# Swapping side chains on a minibinder for a Leptospira flagellar hook protein

The target is the flagellar hook protein FlgE/F/G-like D1 domain-containing protein from Leptospira.

Target sequence, possibly one domain of the protein: MKIIKFLLIYFIFTSSELISNDLSLLEEYKLLHIDLSNVRTSGYKSYFNDKRNKAEYKINLNQGTLRIVKSSSNLKCGIIGFGFFKIKLSNGLIGYTRQCDLKINKNSEIINKQYSFYNPIYIPKNLNLNTFKILLNGEISFKTLEKEELVVGKFVTYKISPELLDYHGDGIYIVKRNKEITEEAMPNEIHSNVIELSNFGVLQVLLRMYCILLKLNEKQIPNIEFKKELIKTEFISIANDKNFLKAEILSYYSDEKIEKIFDNNENQRLFFLESILPYIKYDY

Starting 64-residue minibinder: GELERRFNEYRDERVEMIRTGKASVQDLAMLFLDLTGFMVKNLDYDFDEVIDVIQDATLEGLRQ

Backbone model:
């Protein structure tokens, strides 16, 4: 089942070359491919079509909405509210990410996946790494042998306008070519022991892709009728996958509310409707 | 026109199924695909218009 699901998604994404004729629909379809490729990418923010500004798509930085799952690892975290971690990429570019997958390298530096933070934090030697934790204010602490907290550093997060950012891959954003960085360091609360999910619903993306395919033809997208059928099949399959939908909502609801939603069919139907409807309409 | 009337009748039947709890999640998924297909092909709607219709129908059904 998982292999068949991957093959269907792969076929939807691996189109023949597309011929663009100034159609915004083809551009939107390509951006939705990026969204679907990143459904499981921590901290990913979907592209947004602002109908009031018909000429541009921009990253939907719905910064007030935090979709999270709990993690037993205190090396995982989530930024509450606005902001990004600022990291150094291997090619010399500055990256912005909401991902928090921490490691301590051989130089006692705290890094995010394989990337150094722009403002590096080093931990003292001779501390017990098992007492590492991230405080809500973004401070990083250990306990001493006398069980007192010792703060060794603090994460810095940055607010940056979504119009300046493009998706680089791997949950990382960069400033658009020929734009100057206009950013503001700001205090954010950091929620430890969580993984931030992407900010979009897969069912919404699939339904949006289906709408676009209904308006296009075989010359614009090869195998279009087969792709329409695959999207419908995947939409129905995901809509019936209680564990998939449950994972998409954990960040918005208490554990008690989640148990109540999946308690009976009426609540599951209401949740399905909520999973499609409101997130496309809100600016922020 | 006649297409709009037939669409309204189809929509009202499905809203009633939602309101009375007779529709499964699979039925809702099929309904959304069918509504999308009808609205785009016959009414030339875009995605935002499709979602507006679905949201309005859903809110109407929940108020009862």
């Amino acid at each position: 089942m998982k292999i068949i699901k991957f093959l269907l998604i792969y076929f939807i994404f691996t189109s023949s070359e597309l011929i663009s004729n100034d159609l915004s629909l083809l551009e939107e379809y390509k951006l939705l491919h990026i969204d679907l490729s990143n459904v499981r990418t921590s901290g990913y923010k979907s592209y947004f079509n602002d109908k009031r500004n018909k000429a541009e798509y921009k990253i939907n930085l719905n910064q007030g909405t935090l979709r999270i799952v709990k993690s037993s690892s205190n090396l995982k975290c989530g930024i509450i509210g606005f902001g990004f971690f600022k990291i150094k990429l291997s090619n010399g570019l500055i990256g912005y990410t909401r991902q928090c997958d921490l490691k301590i390298n051989k130089n006692s530096e705290i890094i995010n996946k394989q990337y150094s933070f722009y403002n590096p934090i080093y931990i003292p030697k001779n501390l017990n790494l098992n007492t590492f934790k991230i405080l809500l204010n973004g401070e990083i602490s250990f306990k001493t042998l006398e069980k007192e907290e010792l703060v060794v550093g603090k994460f810095v997060t940055y607010k940056i306008s979504p119009e300046l950012l493009d998706y680089h891959g791997d949950g990382i954003y960069i400033v658009k070519r020929n734009k100057e960085i206009t950013e503001e360091a700001m205090p954010n609360e950091i929620h430890s022991n969580v993984i931030e999910l992407s900010n979009f619903g897969v069912l919404q993306v699939l339904l949006r892709m289906y709408c676009i395919l209904l308006k296009l033809n075989e010359k614009q997208i090869p195998n279009i009728e087969f792709k329409k059928e695959l999207i419908k099949t995947e939409f129905i399959s995901i809509a019936n996958d209680k564990n998939f939908l449950k994972a998409e909502i954990l960040s918005y609801y208490s554990d008690e509310k989640i148990e109540k939603i999946f308690d009976n069919n009426e609540n599951q139907r209401l949740f399905f409707l909520e999973s499609i409807l409101p997130y496309i309409k809100y600016d922020y | 026109g006649e297409l709009e009337r037939r669409f309204n009748e189809y929509r009202d039947e499905r809203v009633e199924m939602i309101r009375t709890g007779k529709a499964s999640v699979q039925d809702l998924a099929m309904l959304f695909l069918d509504l999308t297909g009808f609205m785009v092909k016959n009414l030339d709607y875009d995605f935002d218009e499709v979602i507006d219709v679905i949201q309005d129908a859903t809110l109407e059904g929940l108020r009862q």

All structures and binding changes here are computed predictions rather than laboratory measurements.

## The loop leading into helix 3

Binder residues Asp46, in this loop, and Asp48, on helix 3, both form salt bridges with the target's Lys51. Do leucine in place of Asp46 and serine in place of Asp48 bring about stronger binding than the starting design's?

Prediction: No, binding weakens greatly, and the starting design remains the running best. The mutant has no reliable placement on the target. Losing both negative charges beside Lys51 is a plausible cause, though the two swaps cannot be judged separately.

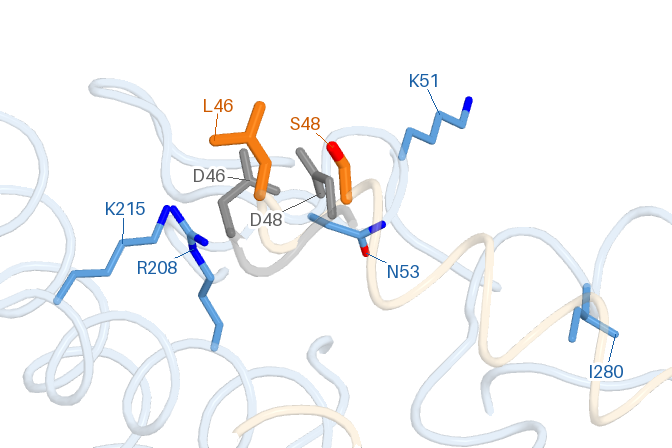
Leucine in place of Asp46 and serine in place of Asp48, with old side chains gray, new ones orange and target residues, including Lys51, blue. Here and below, any dashes link polar atoms that lie close in one sampled model; the description keeps to bonds found in a majority of the models.

The binder's Phe47, on helix 3, rests against target Leu207, Arg208 and Cys211, while Ser24, in the earlier loop, has no steady partner. Should tryptophan in place of Phe47, with glutamate in place of Ser24, be adopted or avoided?

Prediction: Avoided, since binding drops sharply. No dependable bound arrangement emerges. Tryptophan's larger ring may not fit where phenylalanine sits, but the added charge could also contribute.

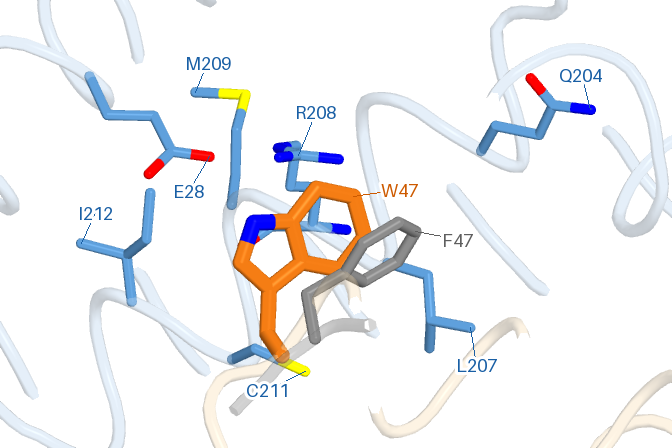
Tryptophan in place of Phe47, laid onto the earlier design's pose, with target Leu207, Arg208 and Cys211.

## Helix 2 and its neighboring helices

Binder Val25, on helix 2, touches target Ala239, Gln268 and Phe272, and binder Gln55, on helix 3, touches target Leu277. What happens to binding with leucine in place of Val25 and asparagine in place of Gln55?

Prediction: It improves, and both swaps enter the running best. The binder shifts: its Leu25 meets target Leu245 and Phe272, its Asn55 keeps the Leu277 contact, and its Asp44 gains a salt bridge to target Lys215. The benefit may come from this overall reseating.

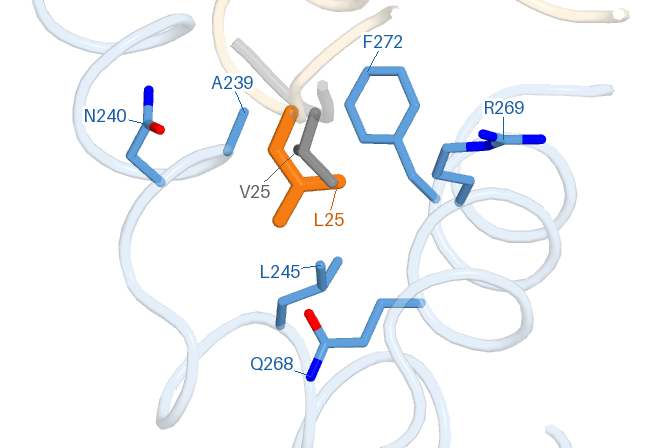
Leucine in place of Val25, with target Ala239, Leu245, Gln268 and Phe272.

The binder's Leu28, on helix 2, lies against target Arg269 and Phe272, and its Asn55 against target Leu277. What do glutamine in place of Leu28 and phenylalanine in place of Asn55 do to affinity?

Prediction: They lower it severely, leaving no trustworthy picture of the contacts. A polar amide may suit Phe272 poorly, and a bulky ring may crowd Leu277.

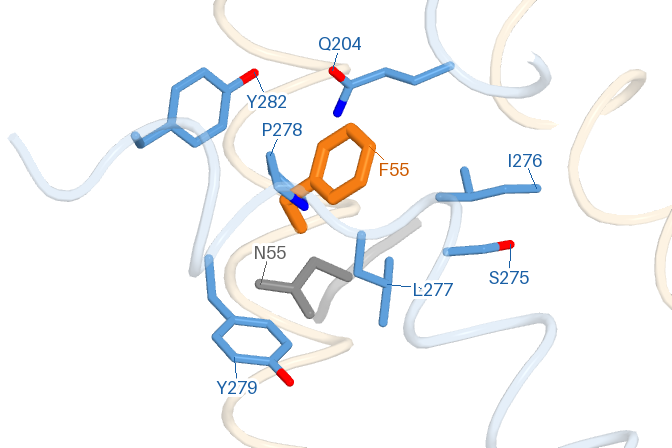
Phenylalanine in place of Asn55, laid onto the earlier design's pose, with target Leu277, Pro278 and Tyr279.

Binder Ile18, on helix 1, makes no steady contact, while binder Leu25 touches target Leu245 and Phe272. Is the mutant with methionine in place of Ile18 and phenylalanine in place of Leu25 worth pursuing?

Prediction: No, it binds far worse. Met18 reaches target Arg269 and Leu273, but Phe25 now lies against target Lys242 and Gln268, and binder Phe32 loses Leu273. The new ring may be too large for leucine's hydrophobic spot, ending up among polar neighbors.

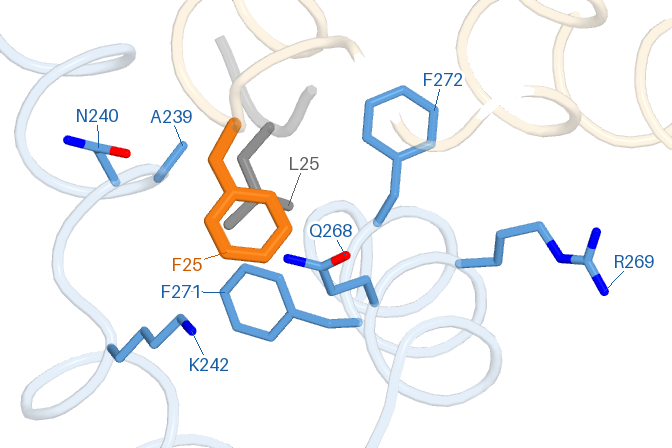
Phenylalanine in place of Leu25, with target Lys242, Gln268 and Phe272.

The binder's Leu33, midway along helix 2, nestles among target Tyr210, Lys232, Phe235 and Ile236, and its loop residue Ala23 grazes target Arg269. How is binding affected by serine in place of Ala23 and phenylalanine in place of Leu33?

Prediction: It isn't, really, and the running best stands. Ser23 has no steady partner, and Phe33 keeps all of leucine's neighbors except Ile236. The binder shifts, gaining contacts with target Asn240 and Leu207 while losing others along helix 2, so the changes may cancel.

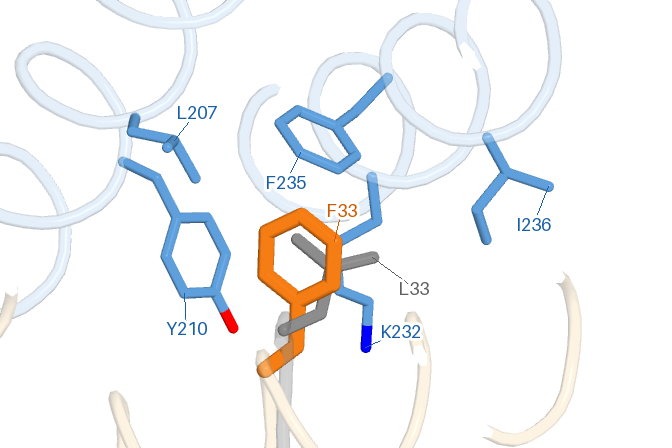
Phenylalanine in place of Leu33, with target Tyr210, Lys232, Phe235 and Ile236.

On helix 2, binder Met30 touches target Ile236, and binder Gly37 just brushes target Tyr210 and Leu214. Binder Ala23 and Ile54 (helix 3) graze target Arg269 and Leu277, respectively. Do serine in place of Ala23, glutamine in place of Met30, glutamate in place of Gly37 and methionine in place of Ile54 strengthen binding over the running best?

Prediction: Yes, stronger binding results, and all four are carried forward. Glu37 hydrogen-bonds to Tyr210 and lies against Leu214, while Gln30 only skims Ile236, and Ser23 and Met54 lack steady contacts. Binder Phe32 trades target Leu273 for Leu207. Giving position 37 a side chain, which also generally steadies a helix, is a likely contributor, though it is not tested alone.

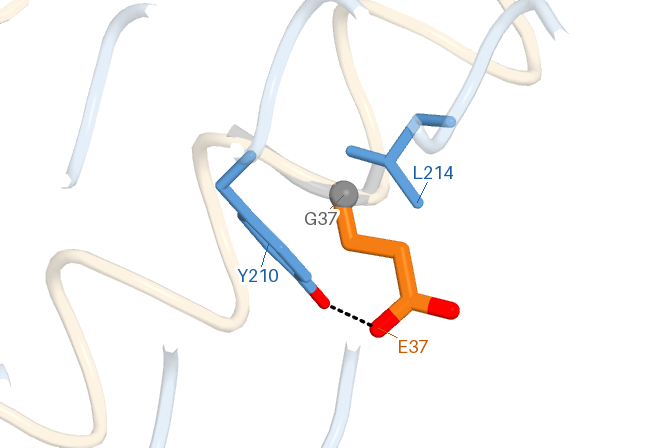
Glutamate in place of Gly37, with target Tyr210 and Leu214.

## Helix 2 and its flanking loops

The backbone of binder Tyr45 hydrogen-bonds to target Lys215, and its loop neighbor Asp46 pairs with target Lys51. Should phenylalanine in place of Tyr45, with isoleucine in place of Asp46, be adopted or avoided?

Prediction: Avoided, as binding falls steeply. The binder cannot be placed with confidence. This is the second damaging mutant to make position 46 hydrophobic, which suggests that its salt bridge matters, although the missing tyrosine hydroxyl may count too.

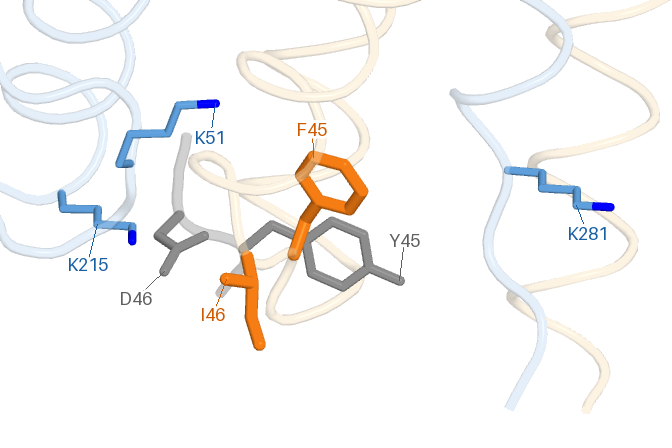
Phenylalanine in place of Tyr45 and isoleucine in place of Asp46, with target Lys51 and Lys215.

In the running best, Leu25 now rests on target Gln268, and Asp52, on helix 3, grazes target Ile280. What happens to binding if we go with valine in place of Leu25 and glutamate in place of Asp52?

Prediction: It is roughly unchanged, and neither swap is kept. Val25 touches target Ala239, Gln268 and Arg269, while Glu52 finds no steady partner. Valine seems about as suitable as leucine here, a reason not to credit the earlier gain to Leu25 alone.

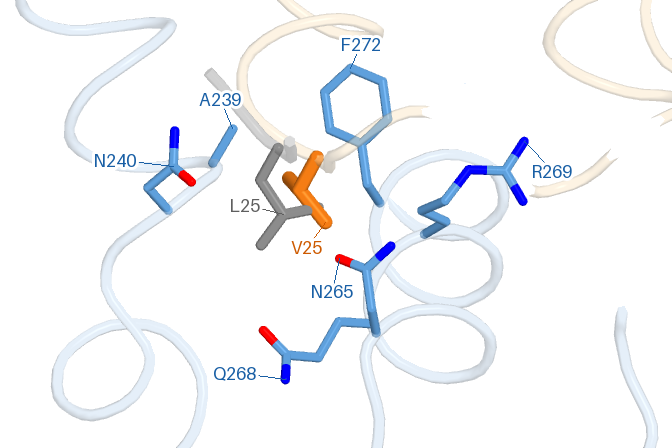
Valine in place of Leu25, with target Ala239, Gln268 and Arg269.

Binder Gln26, early in helix 2, touches target Ile236 and makes a backbone hydrogen bond to target Asn240, whereas binder Ser24 has no steady contact. What do glutamate in place of Ser24 and methionine in place of Gln26 do to affinity?

Prediction: Nothing meaningful, so the running best stays. The binder shifts, and Met26 leans on Asn240 and keeps the backbone bond, which probably needs no particular side chain. Glu24 stays unengaged, and its tolerance here points toward Trp47 as the problem in the earlier mutant containing both.

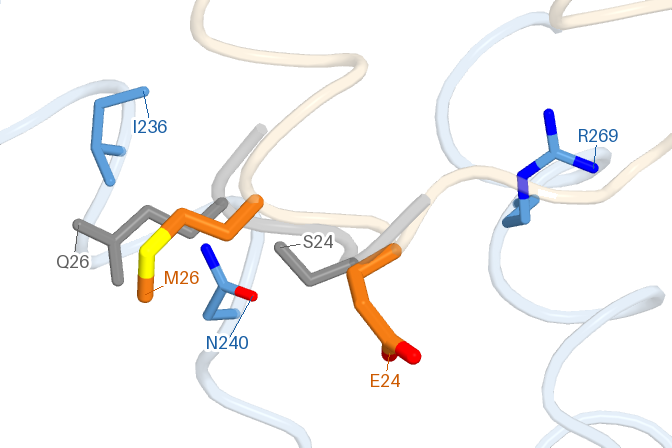
Methionine in place of Gln26 and glutamate in place of Ser24, with target Ile236, Asn240 and Arg269.

Binder Ala29 and Leu33 share target Phe235 and Ile236, binder Glu37 engages target Tyr210 and Leu214, and binder Ser24 is free. Is a mutant with tyrosine in place of Ser24, phenylalanine in place of Ala29, glutamate in place of Leu33 and aspartate in place of Glu37 worth pursuing?

Prediction: No, it binds much worse. In a shifted pose, Glu33 forms a salt bridge with target Lys232 but gives up Tyr210, Phe235 and Ile236. Phe29 touches only Ile236, Asp37 keeps glutamate's partners, and Tyr24 has none. The new charge pair probably cannot repay the lost hydrophobic packing.

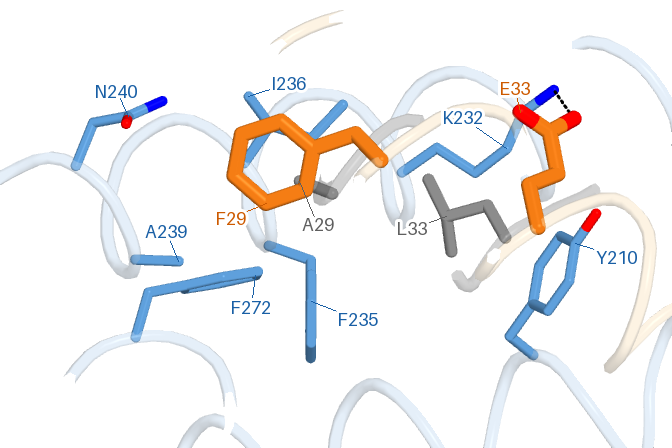
Glutamate in place of Leu33 and phenylalanine in place of Ala29, with target Tyr210, Lys232, Phe235 and Ile236.

The binder's Gly21, in the first loop, has no steady contact, while its Tyr45 bonds to target Lys215 through the backbone. How is binding affected by aspartate in place of both Gly21 and Tyr45?

Prediction: Very negatively, with no clear binding position. The old contacts do not explain this, since aspartate has the same backbone groups. Glycine's flexibility or tyrosine's ring may help shape the binder's loops.

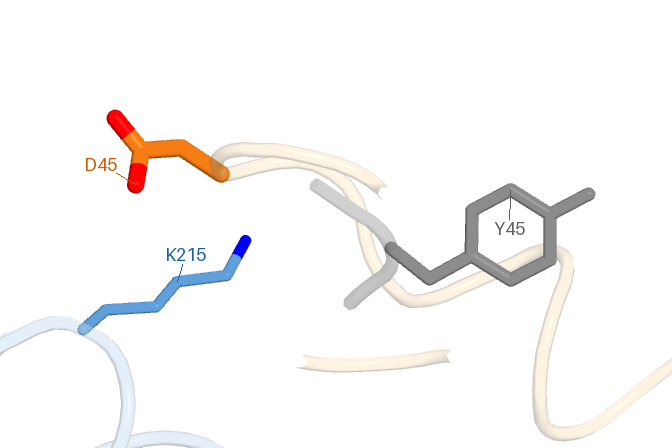
Aspartate in place of Tyr45, laid onto the earlier design's pose, with target Lys215.

## The face formed by helices 2 and 3

On helix 3, binder Ile51 touches target Leu207 and Ile280, and binder Asn55 touches target Leu277 and Ile280. Binder Glu37 bonds to target Tyr210, and binder Gly21 is free. Do methionine in place of both Gly21 and Ile51, tryptophan in place of Glu37 and phenylalanine in place of Asn55 give stronger binding than the running best?

Prediction: No, binding weakens drastically, and no convincing complex emerges. Crowding is a reasonable guess. Phe55 has now appeared in two heavy losses, though never alone.

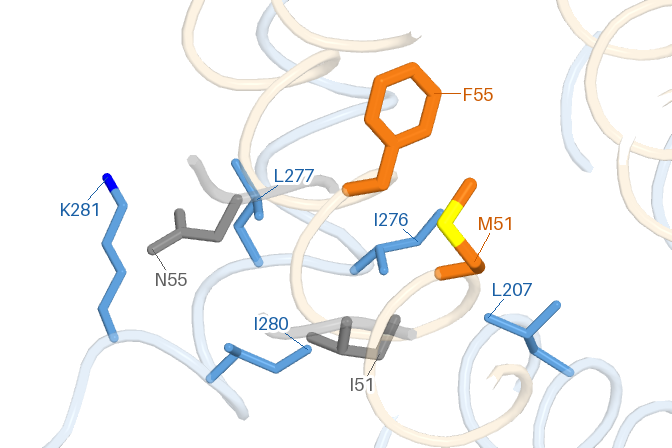
Phenylalanine in place of Asn55 and methionine in place of Ile51, laid onto the earlier design's pose, with target Leu207, Leu277 and Ile280.

The binder's Gln26 meets target Ile236 and Asn240, its Tyr45 meets target Lys215, its Phe47 covers target Leu207, Arg208 and Cys211, and its Thr58 (helix 3) touches target Leu273. Should phenylalanine in place of both Gln26 and Thr58, asparagine in place of Tyr45 and isoleucine in place of Phe47 be adopted or avoided?

Prediction: Avoided, because binding drops, though less than in the preceding mutant. Phe26 keeps the old partners, but the binder moves. Asn45 bonds to target Tyr282, Phe58 meets target Ile249 and Ile276, and Ile47 touches the target's own Leu25, Cys211, Ile212 and Lys215. Helix 3 appears to slip into a less favorable position.

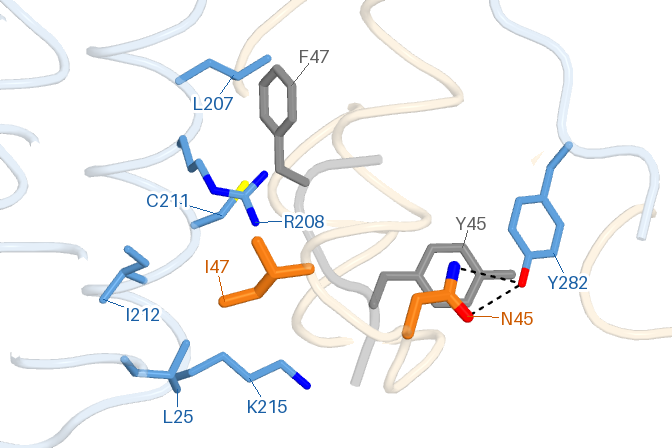
Isoleucine in place of Phe47 and asparagine in place of Tyr45, with target Cys211, Ile212, Lys215 and Tyr282.

Binder Thr36 and Ile51 both rest on target Leu207, while binder Leu33 and Glu37 both engage target Tyr210. What happens to binding with tryptophan in place of both Leu33 and Glu37, tyrosine in place of Thr36 and histidine in place of Ile51?

Prediction: It gets far weaker, and the binder's placement becomes uncertain. Four new rings probably overfill a closely fitted surface, but no single swap can be blamed.

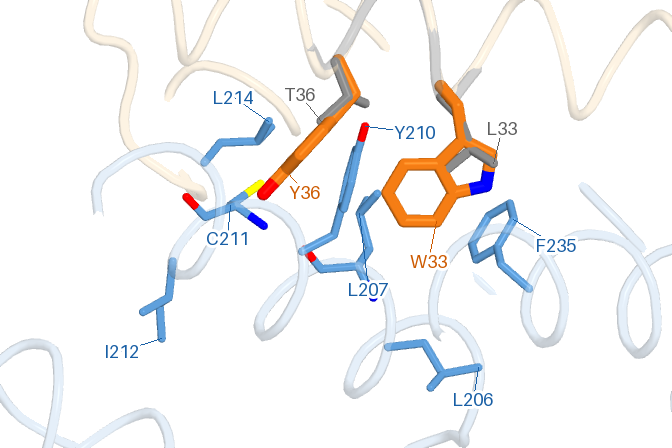
Tryptophan in place of Leu33 and tyrosine in place of Thr36, laid onto the earlier design's pose, with target Leu207, Tyr210 and Phe235.

## From helix 1 into helix 2

Binder Ser23 has no steady partner, and binder Leu25 touches target Gln268. What do alanine in place of Ser23 and isoleucine in place of Leu25 do to affinity?

Prediction: Affinity holds steady, and the running best is retained. The pose shifts, with Ala23 grazing target Arg269 and Ile25 reaching target Ala239, Asn240, Gln268 and Arg269. Position 25 seems to accept any of the branched aliphatic side chains, and extra contacts need not improve predicted binding.

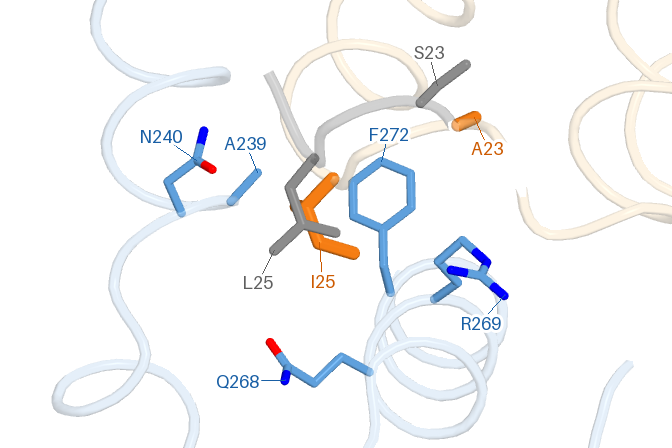
Isoleucine in place of Leu25 and alanine in place of Ser23, with target Ala239, Asn240, Gln268 and Arg269.

Binder Arg14, on helix 1, makes no steady contact, while binder Gln26 touches target Ile236 and bonds to target Asn240. Is the mutant with phenylalanine in place of Arg14 and asparagine in place of Gln26 worth pursuing?

Prediction: Yes, it binds better and becomes the running best. Phe14 only brushes target Leu273, and Asn26 only skims Ile236 and Asn240, so their own contacts do not explain the gain. The effect may be indirect: binder Leu25 gains target Ala239 and Phe272, and binder Leu28 regains target Arg269, although binder Ala29 loses target Phe235 and Ile236.

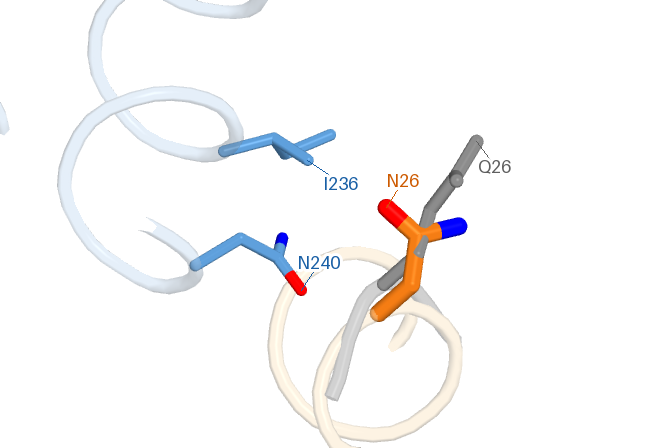
Asparagine in place of Gln26, with target Ile236 and Asn240.

## The whole interface

This last mutant is the overall best, with a confidently modelled interface and far better predicted binding than the starting design. It carries Phe14, Ser23, Leu25, Asn26, Gln30, Glu37, Met54 and Asn55.

Final sequence: GELERRFNEYRDEFVEMIRTGKSSLNDLAQLFLDLTEFMVKNLDYDFDEVIDVMNDATLEGLRQ

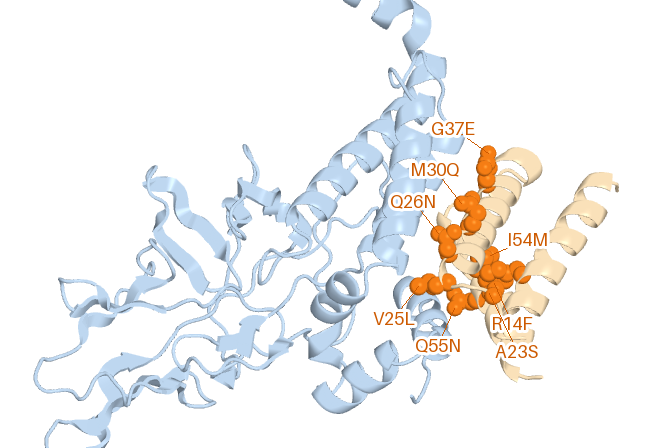
The final complex, with the target pale blue, the binder pale orange and side chains that differ from the start as orange spheres.

The predictions favor a hydrophobic stripe on binder helix 2. A branched aliphatic residue at 25, together with Leu28 and Phe32, covers the area around target Phe272 and Leu273. Position 33 suits leucine, or apparently phenylalanine, against target Tyr210 and Phe235. On helix 3, they favor Phe47 against target Leu207 and Cys211, and modestly sized side chains at 51, 55 and 58 beside target Leu277.

Around this core they favor polar partners: binder Glu37 for target Tyr210, binder Asp44 and the Tyr45 backbone for target Lys215, and binder aspartates at 46 and 48 near target Lys51.

They disfavor removing those two aspartates, replacing binder Gly21 or Tyr45, making binder positions 28 or 33 polar, and adding bulky rings at 25, 29, 36, 37 or 55, or tryptophan at 33 or 47. Every mutant combines swaps, so each preference remains an inference.